Designing a minibinder against a Halalkalibacter DUF3887 protein

The site on this DUF3887 domain-containing protein from Halalkalibacter mixes two kinds of chemistry. Its strands present aromatic and aliphatic side chains, while its helices set greasy residues among glutamates and glutamines. A binder has to cover the nonpolar surface without stranding those polar groups away from water. All structures and binding effects here are computed predictions, with no experimental measurements behind them.

Target sequence: MNMKKYVSVFAAGLIALMLASCGNEEGDAGNTEGVEEKERIAETFIQQLADGNYNEAREQFDETMREAISETELAQTWEEIELQLGAFIEYEYQSTEVEDGFTIVLLEGLFEGQDVILSVSINENDEISGFYIH

The starting binder, 67 residues long: DIRERFFNGNPPHAYFFLEFIEEMKEAVEEGKGKEELEEIYERYKEAAPEGHLLLEVVYRVMLRKLQ

Co-folded model of the target and the binder:
Amino acid sequence: MNMKKYVSVFAAGLIALMLASCGNEEGDAGNTEGVEEKERIAETFIQQLADGNYNEAREQFDETMREAISETELAQTWEEIELQLGAFIEYEYQSTEVEDGFTIVLLEGLFEGQDVILSVSINENDEISGFYIH
Amino acid sequence: DIRERFFNGNPPHAYFFLEFIEEMKEAVEEGKGKEELEEIYERYKEAAPEGHLLLEVVYRVMLRKLQ
């Protein structure tokens, strides 16, 4: 087993999540702006994959992700996703959770053949540190 | 155990998929064959909480590299 990896945030489906977006008393700036930017990063990442901009998408990774996944491998992975699910149509924001220093953004991904939940995890430096599909 | 590392009641970990990819790539780089890749895939599939679609995608991508 590989023990050297940071162990932090994980597949959002189990976190269930997350209905929990109820904190609506405070429409204040500050803390909310940090989360909104990470939500925008996650959405941009998915759109970059959908547009075939794999180099740009990969540049949003943290160093660990970037070392693990080459541009070619990212492209091959997204192409296989579309082969199995049909062409990507659009995403729809679903929820955000902050846990252990990570922001986990869930997007509904609408593909021609089926819809899935796309989970994008983002660290405190605005870098993508995880990706998963439910 | 993989499941305990990623799902043991603590906050979930962002790196489940990354660990899978790294194990697959290491196996390919070491010259392992389809049987080893299948063993890795089955272990992570068993640990996956809500589905294994992305794991299967990556597994198929890695199998093509063996050709």
């Amino acid at each position: 087993m590989n023990m050297k990896k940071y162990v932090s945030v994980f597949a959002a489906g189990l976190i269930a999540l997350m209905l929990a977006s109820c904190g609506n008393e405070e429409g204040d700036a500050g803390n909310t702006e940090g989360v909104e930017e990470k939500e925008r990063i996650a959405e941009t990442f998915i759109q970059q994959l959908a547009d075939g901009n794999y180099n740009e998408a990969r540049e949003q990774f943290d160093e660990t992700m970037r070392e693990a996944i080459s541009e070619t491998e990212l492209a091959q992975t997204w192409e296989e996703i579309e082969l199995q699910l049909g062409a990507f149509i659009e995403y729809e924001y679903q929820s955000t959770e902050v846990e252990d220093g990570f922001t986990i953004v869930l997007l509904e991904g609408l593909f021609e053949g089926q819809d899935v939940i796309l989970s994008v995890s983002i660290n405190e430096n605005d870098e993508i540190s995880g990706f998963y599909i439910h | 155990d993989i499941r305990e590392r990623f799902f043991n009641g603590n906050p979930p970990h962002a790196y489940f998929f990354l660990e899978f990819i790294e194990e697959m790539k290491e196996a390919v780089e070491e010259g392992k064959g389809k049987e080893e890749l299948e063993e890795i895939y089955e272990r992570y599939k068993e640990a996956a909480p809500e589905g294994h679609l992305l794991l299967e995608v990556v597994y198929r991508v890695m199998l093509r590299k063996l050709q």

The binder engages mainly through helices 2 and 4. Each variant is compared with the parent, the best design up to that point.

E50L scores below the parent. Binder Glu50 sits in a loop with no stable target contact, yet with leucine there the model cannot place the binder reliably. The contacts do not explain the loss, and we keep the glutamate.

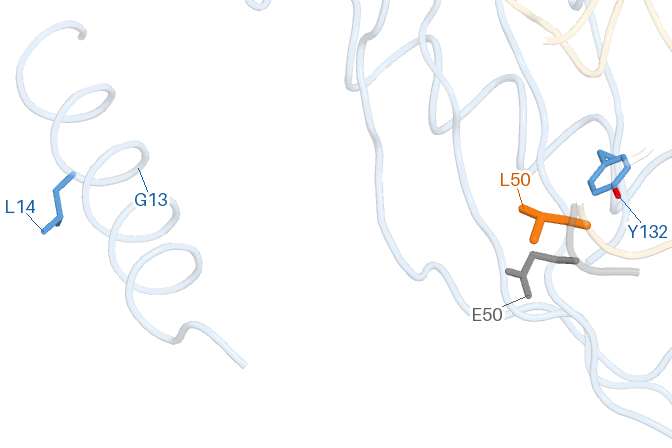
E50L near target Gly13, Leu14 and Tyr132, with the old side chain gray, the new one orange and target residues blue. Dashes in these pictures mark polar contacts in a single prediction; the discussion ignores those that don't recur across predictions.

E22L makes the design more likely to bind, by the model. Glu22 in binder helix 2 only grazes target Ala68, whereas leucine rests against it, probably a better match for a methyl group. As the binder shifts, its Tyr15 reaches target Phe102 and its Pro12 leaves target Phe10. This becomes the parent.

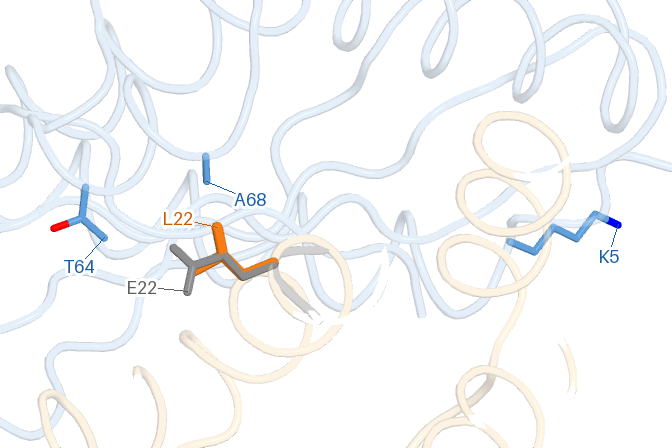
E22L with target Lys5, Thr64 and Ala68.

F6M+L54K+R60M is expected to hurt badly, and no dependable complex emerges. In the parent, binder Phe6 in helix 1 touches target Thr64; in helix 4, Leu54 lies against target Phe131, Tyr132 and Ile133, and Arg60 forms a salt bridge with target Glu80. A lysine in that hydrophobic patch is the obvious suspect, but the edits cannot be separated.

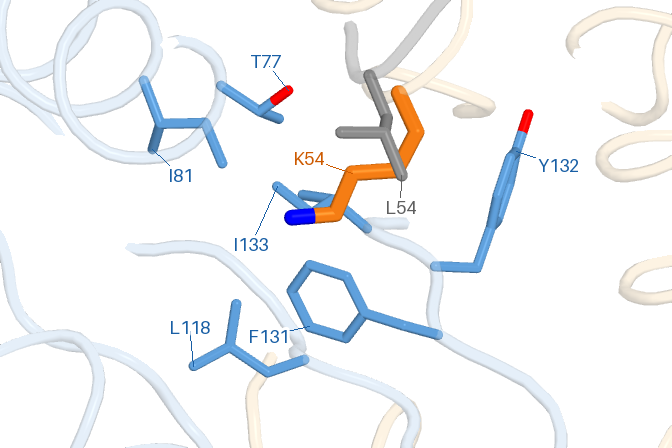
L54K, overlaid on the parent's pose, with target Phe131, Tyr132 and Ile133.

K25N+G51V+R60V scores far below the parent, with its placement uncertain. Binder Lys25 in helix 2 had hydrogen-bonded to the backbone of target Ala68 and paired with target Glu73, while Gly51 in the binder's loop made a backbone hydrogen bond to target Tyr132. Both salt-bridging side chains, at 25 and 60, are gone, and valine may strain the loop; any of these could matter.

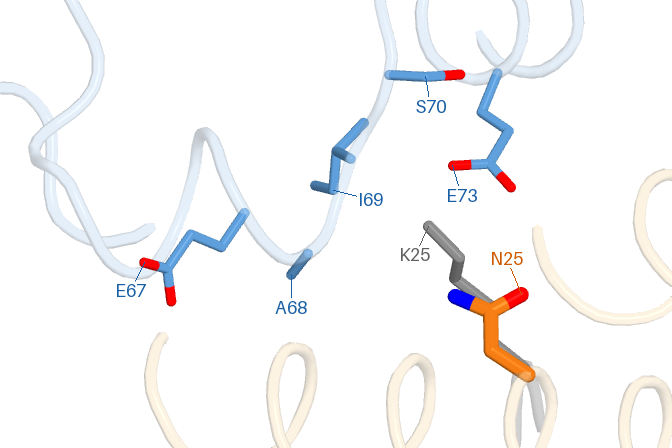
K25N, overlaid on the parent's pose, with target Ala68 and Glu73.

With K25R+G51F+V57H, the design is much less likely to bind, by the model, and finds no convincing position. Arginine preserves the charge at binder position 25, but the loop glycine gives way to a bulky ring, and histidine replaces helix 4's Val57, which nestled among target Thr77, Glu80 and Ile81. Crowding is plausible, though no single edit can be blamed.

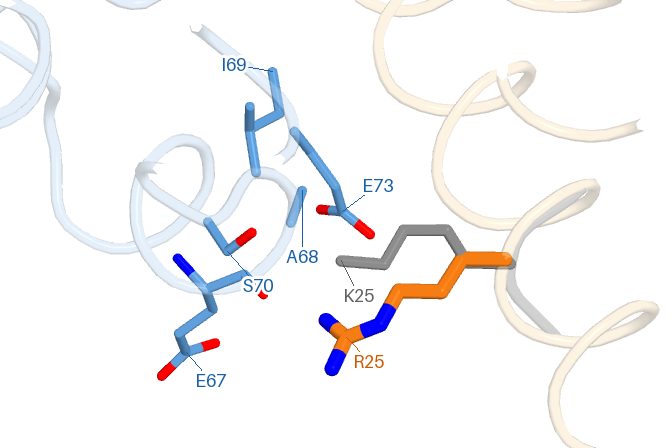
K25R, overlaid on the parent's pose, with target Ala68 and Glu73.

H52M is expected to hurt. In the binder's loop, methionine makes fuller contact with target Tyr132 than His52 did, but the binder moves and its Gly51 loses the backbone hydrogen bond to that tyrosine. The added packing seems a poor trade for the bond.

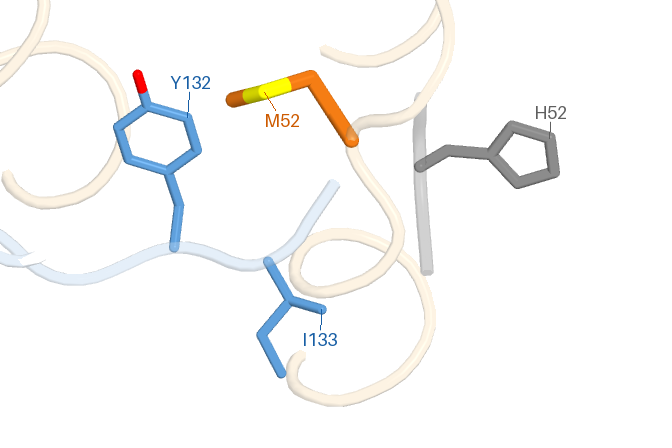
H52M with target Tyr132 and Ile133.

V57R scores far below the parent and leaves the docking unresolved. One might expect arginine to pair with target Glu80, but the binder's valine also meets target Thr77 and Ile81. That space is probably too confined for a long, charged side chain.

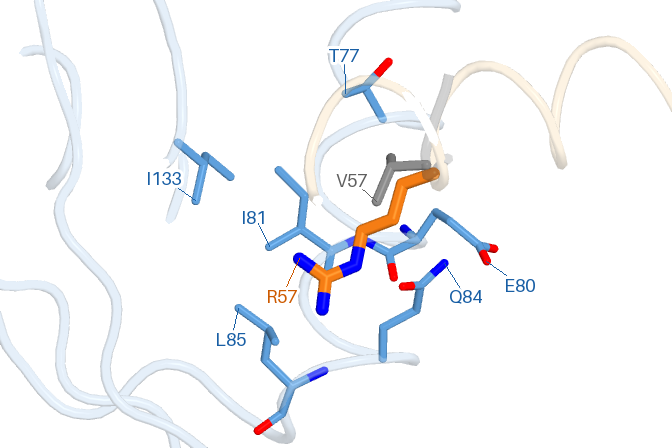
V57R, overlaid on the parent's pose, with target Thr77, Glu80 and Ile81.

L53I is expected to help, and we carry it forward. In binder helix 4, isoleucine touches target Leu85 and Ile133 just as leucine did, with a shift in the pose. Its branching may fit this aliphatic patch better, although the unchanged partners leave the reason open.

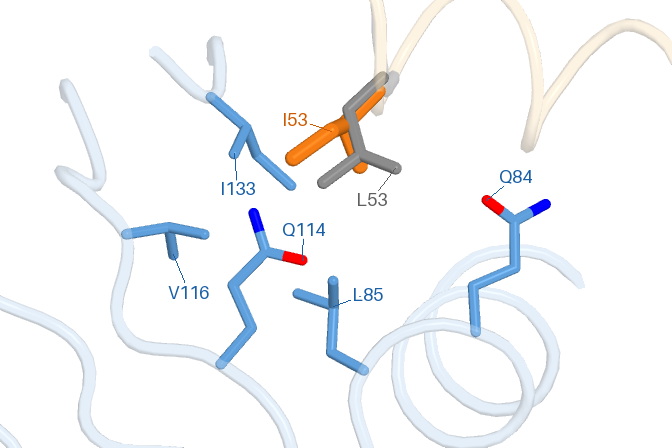
L53I with target Gln84, Leu85 and Ile133.

Y15F leaves the design less likely to bind, by the model. Either ring in binder helix 2 contacts target Phe102, but in the variant the neighbouring binder Phe16 loses target Tyr132. The hydroxyl may help position the helix indirectly, so tyrosine stays.

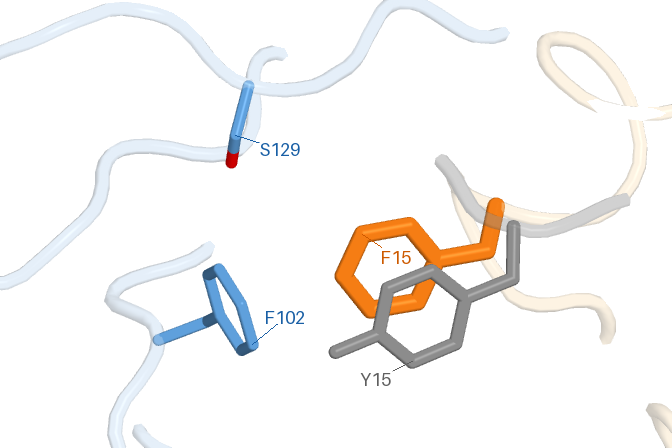
Y15F, with the old binder overlaid on the new pose, beside target Phe102 and Ser129.

E39R scores about level with the parent. This position in binder helix 3 makes no lasting target contact with either side chain, which presumably explains why reversing the charge matters so little. The edit is not kept.

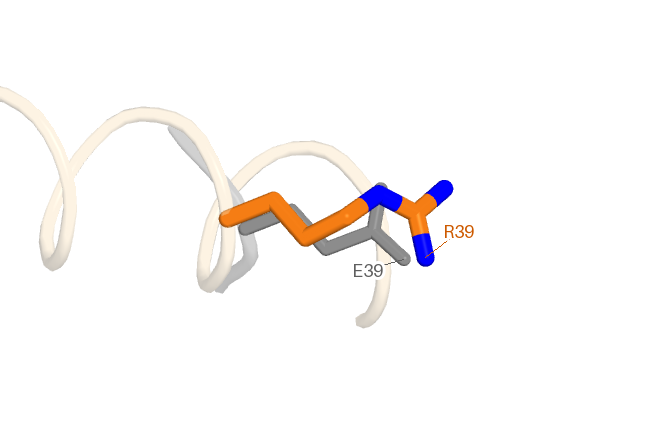
E39R, with no target residue close enough to draw.

H13I+K25H+V61M scores above the parent and replaces it. Binder His13 had no stable contact, and isoleucine only brushes target Glu99 and Ile104. Binder His25 keeps the hydrogen bond to the target Ala68 backbone and exchanges lysine's salt bridge with target Glu73 for a hydrogen bond. In helix 4, Met61 retains valine's contact with target Gln76 and, being longer, also reaches Glu73.

The pose adjusts too. Binder Pro12 gains target Phe102 and binder Pro49 gains target Tyr132 and His134, while binder Val57 loses target Ile81 and binder Arg64 loses its salt bridge to target Glu80. Broader packing may outweigh the lost charge pairs, but the credit belongs to the edits jointly.

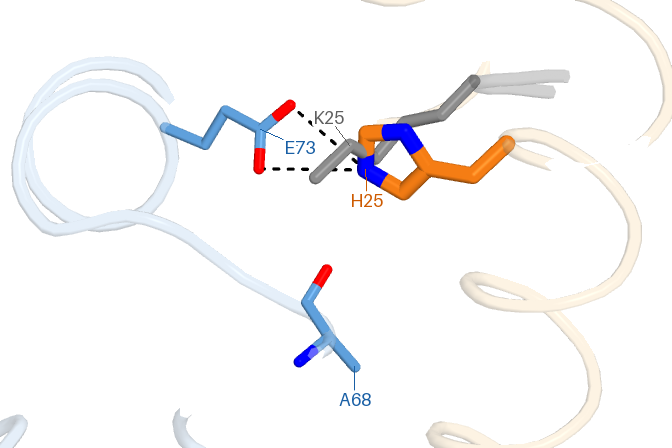
K25H with target Ala68 and Glu73.

L18K is expected to hurt severely, with no reliable binding arrangement. Leu18 in binder helix 2 covers target Thr64 and Met65. Lysine would probably have to shed water from its charged tip to sit on this largely nonpolar surface.

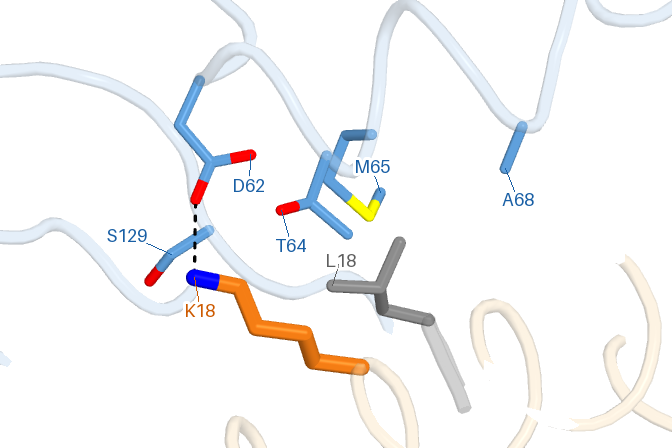
L18K with target Asp62, Thr64, Met65 and Ala68.

F16R makes the design far less likely to bind, by the model, which cannot settle on a complex. Binder Phe16, also in helix 2, lies against target Tyr132. Arginine can stack on aromatic rings, but here it apparently cannot stand in for a rigid, hydrophobic one.

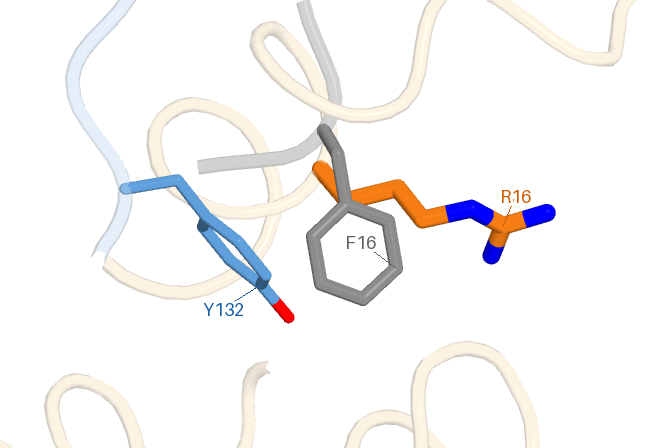
F16R with target Tyr132.

F17E scores far below the parent, again without a trustworthy placement. Binder Phe17 contacts target Phe131. Glutamate removes that aromatic pairing and would bring a carboxylate against a greasy surface, a likely double cost.

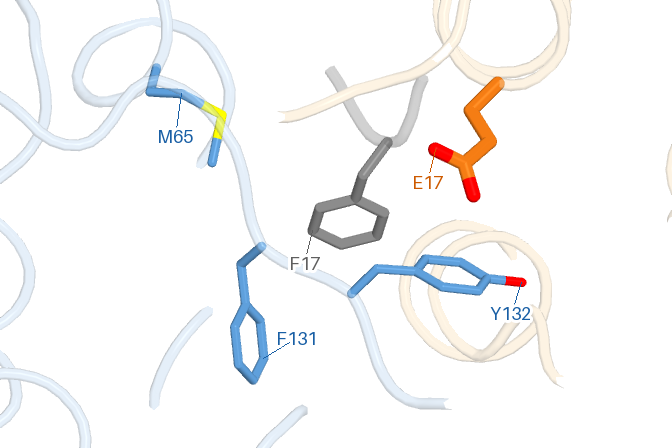
F17E, overlaid on the parent's pose, with target Met65, Phe131 and Tyr132.

V57A is expected to hurt, though the binder still docks. Valine touched target Thr77 and Glu80; alanine, in a shifted pose, touches Glu80 and Ile81. Binder Pro49 loses target Tyr132 and His134, and the backbone hydrogen bond from binder Glu50 moves from His134 to Tyr132. New contacts, from binder Ile13 to target Tyr132 and from the binder Ile53 backbone to target Gln84, do not compensate. Taken with the larger replacements, this suggests that valine is close to the size the space needs.

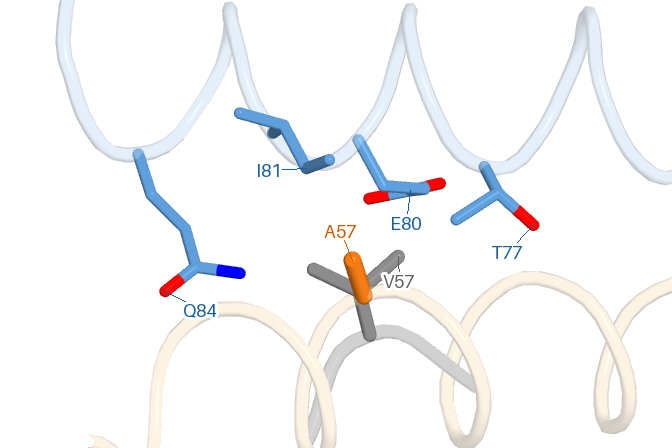
V57A with target Thr77, Glu80, Ile81 and Gln84.

I21L+V58Q+M61D scores far below the parent, and its docking is uncertain. Binder Ile21 had lain against target Ala68 and Ile69, Val58 had skimmed target Thr77, and Met61 had spanned target Glu73 and Gln76. Aspartate beside Glu73 invites repulsion, although the other edits may contribute.

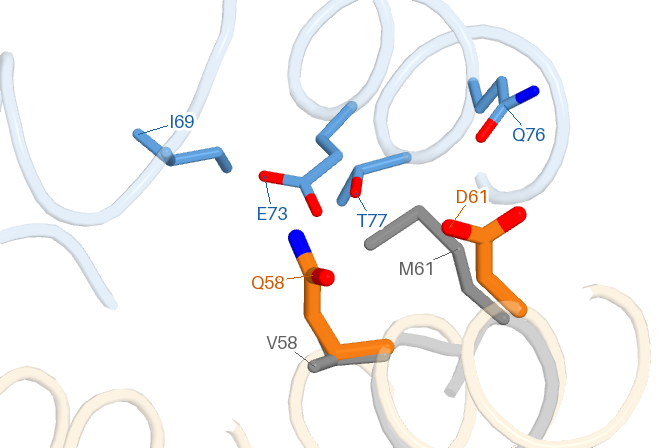
M61D and V58Q, overlaid on the parent's pose, with target Ile69, Glu73, Gln76 and Thr77.

With I53Y, the design is much less likely to bind, by the model, and has no well-defined position. Binder Ile53 fits among target Gln84, Leu85 and Ile133. Since leucine also docks here, the patch seems to accept compact aliphatic groups but not a long, polar-tipped ring.

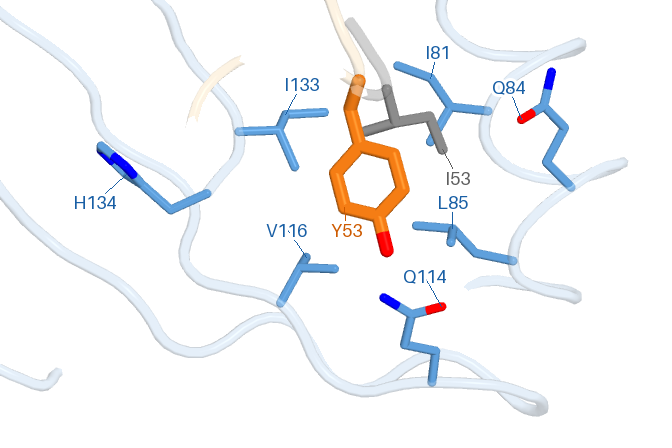
I53Y, overlaid on the parent's pose, with target Gln84, Leu85 and Ile133.

The best design overall carries H13I+E22L+K25H+L53I+V61M. It scores far above the start, and its interface is predicted with confidence.

Its sequence: DIRERFFNGNPPIAYFFLEFILEMHEAVEEGKGKEELEEIYERYKEAAPEGHILLEVVYRMMLRKLQ

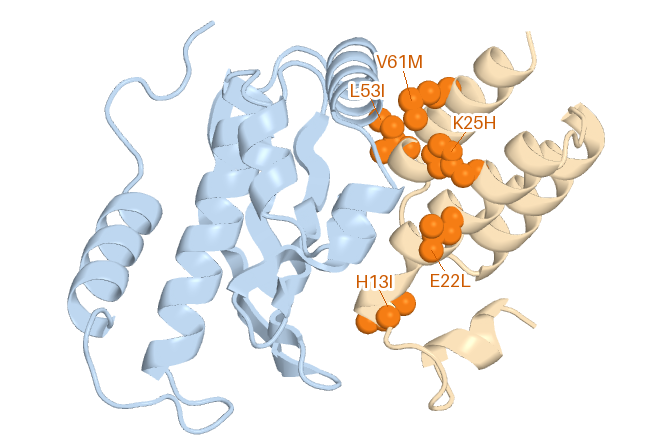
The final complex, with the target pale blue, the binder pale orange and side chains that differ from the start as orange spheres.

The predictions favor a broad hydrophobic face with polar contacts at specific points. On binder helix 2, that means Tyr15 against target Phe102, phenylalanines at 16 and 17 against target Tyr132 and Phe131, and aliphatic side chains at 18, 21 and 22 over target Thr64, Met65, Ala68 and Ile69. On helix 4, they favor isoleucine at 53 beside target Leu85 and Ile133, leucine at 54 on the target strand, and valine at 57 against target Thr77 and Glu80. Binder His25 and Met61, supported only as part of a combined change, join binder Lys65 around target Glu73.

The binder's loop is best left with Pro49, Glu50, Gly51 and His52, preserving its backbone hydrogen bonds to target Tyr132 and His134. The clearest things to avoid, by these predictions, are charged replacements at binder positions 16, 17, 18 and 57, a bulky ring at 53, and added side-chain contact that comes at the expense of the loop's hydrogen bonding.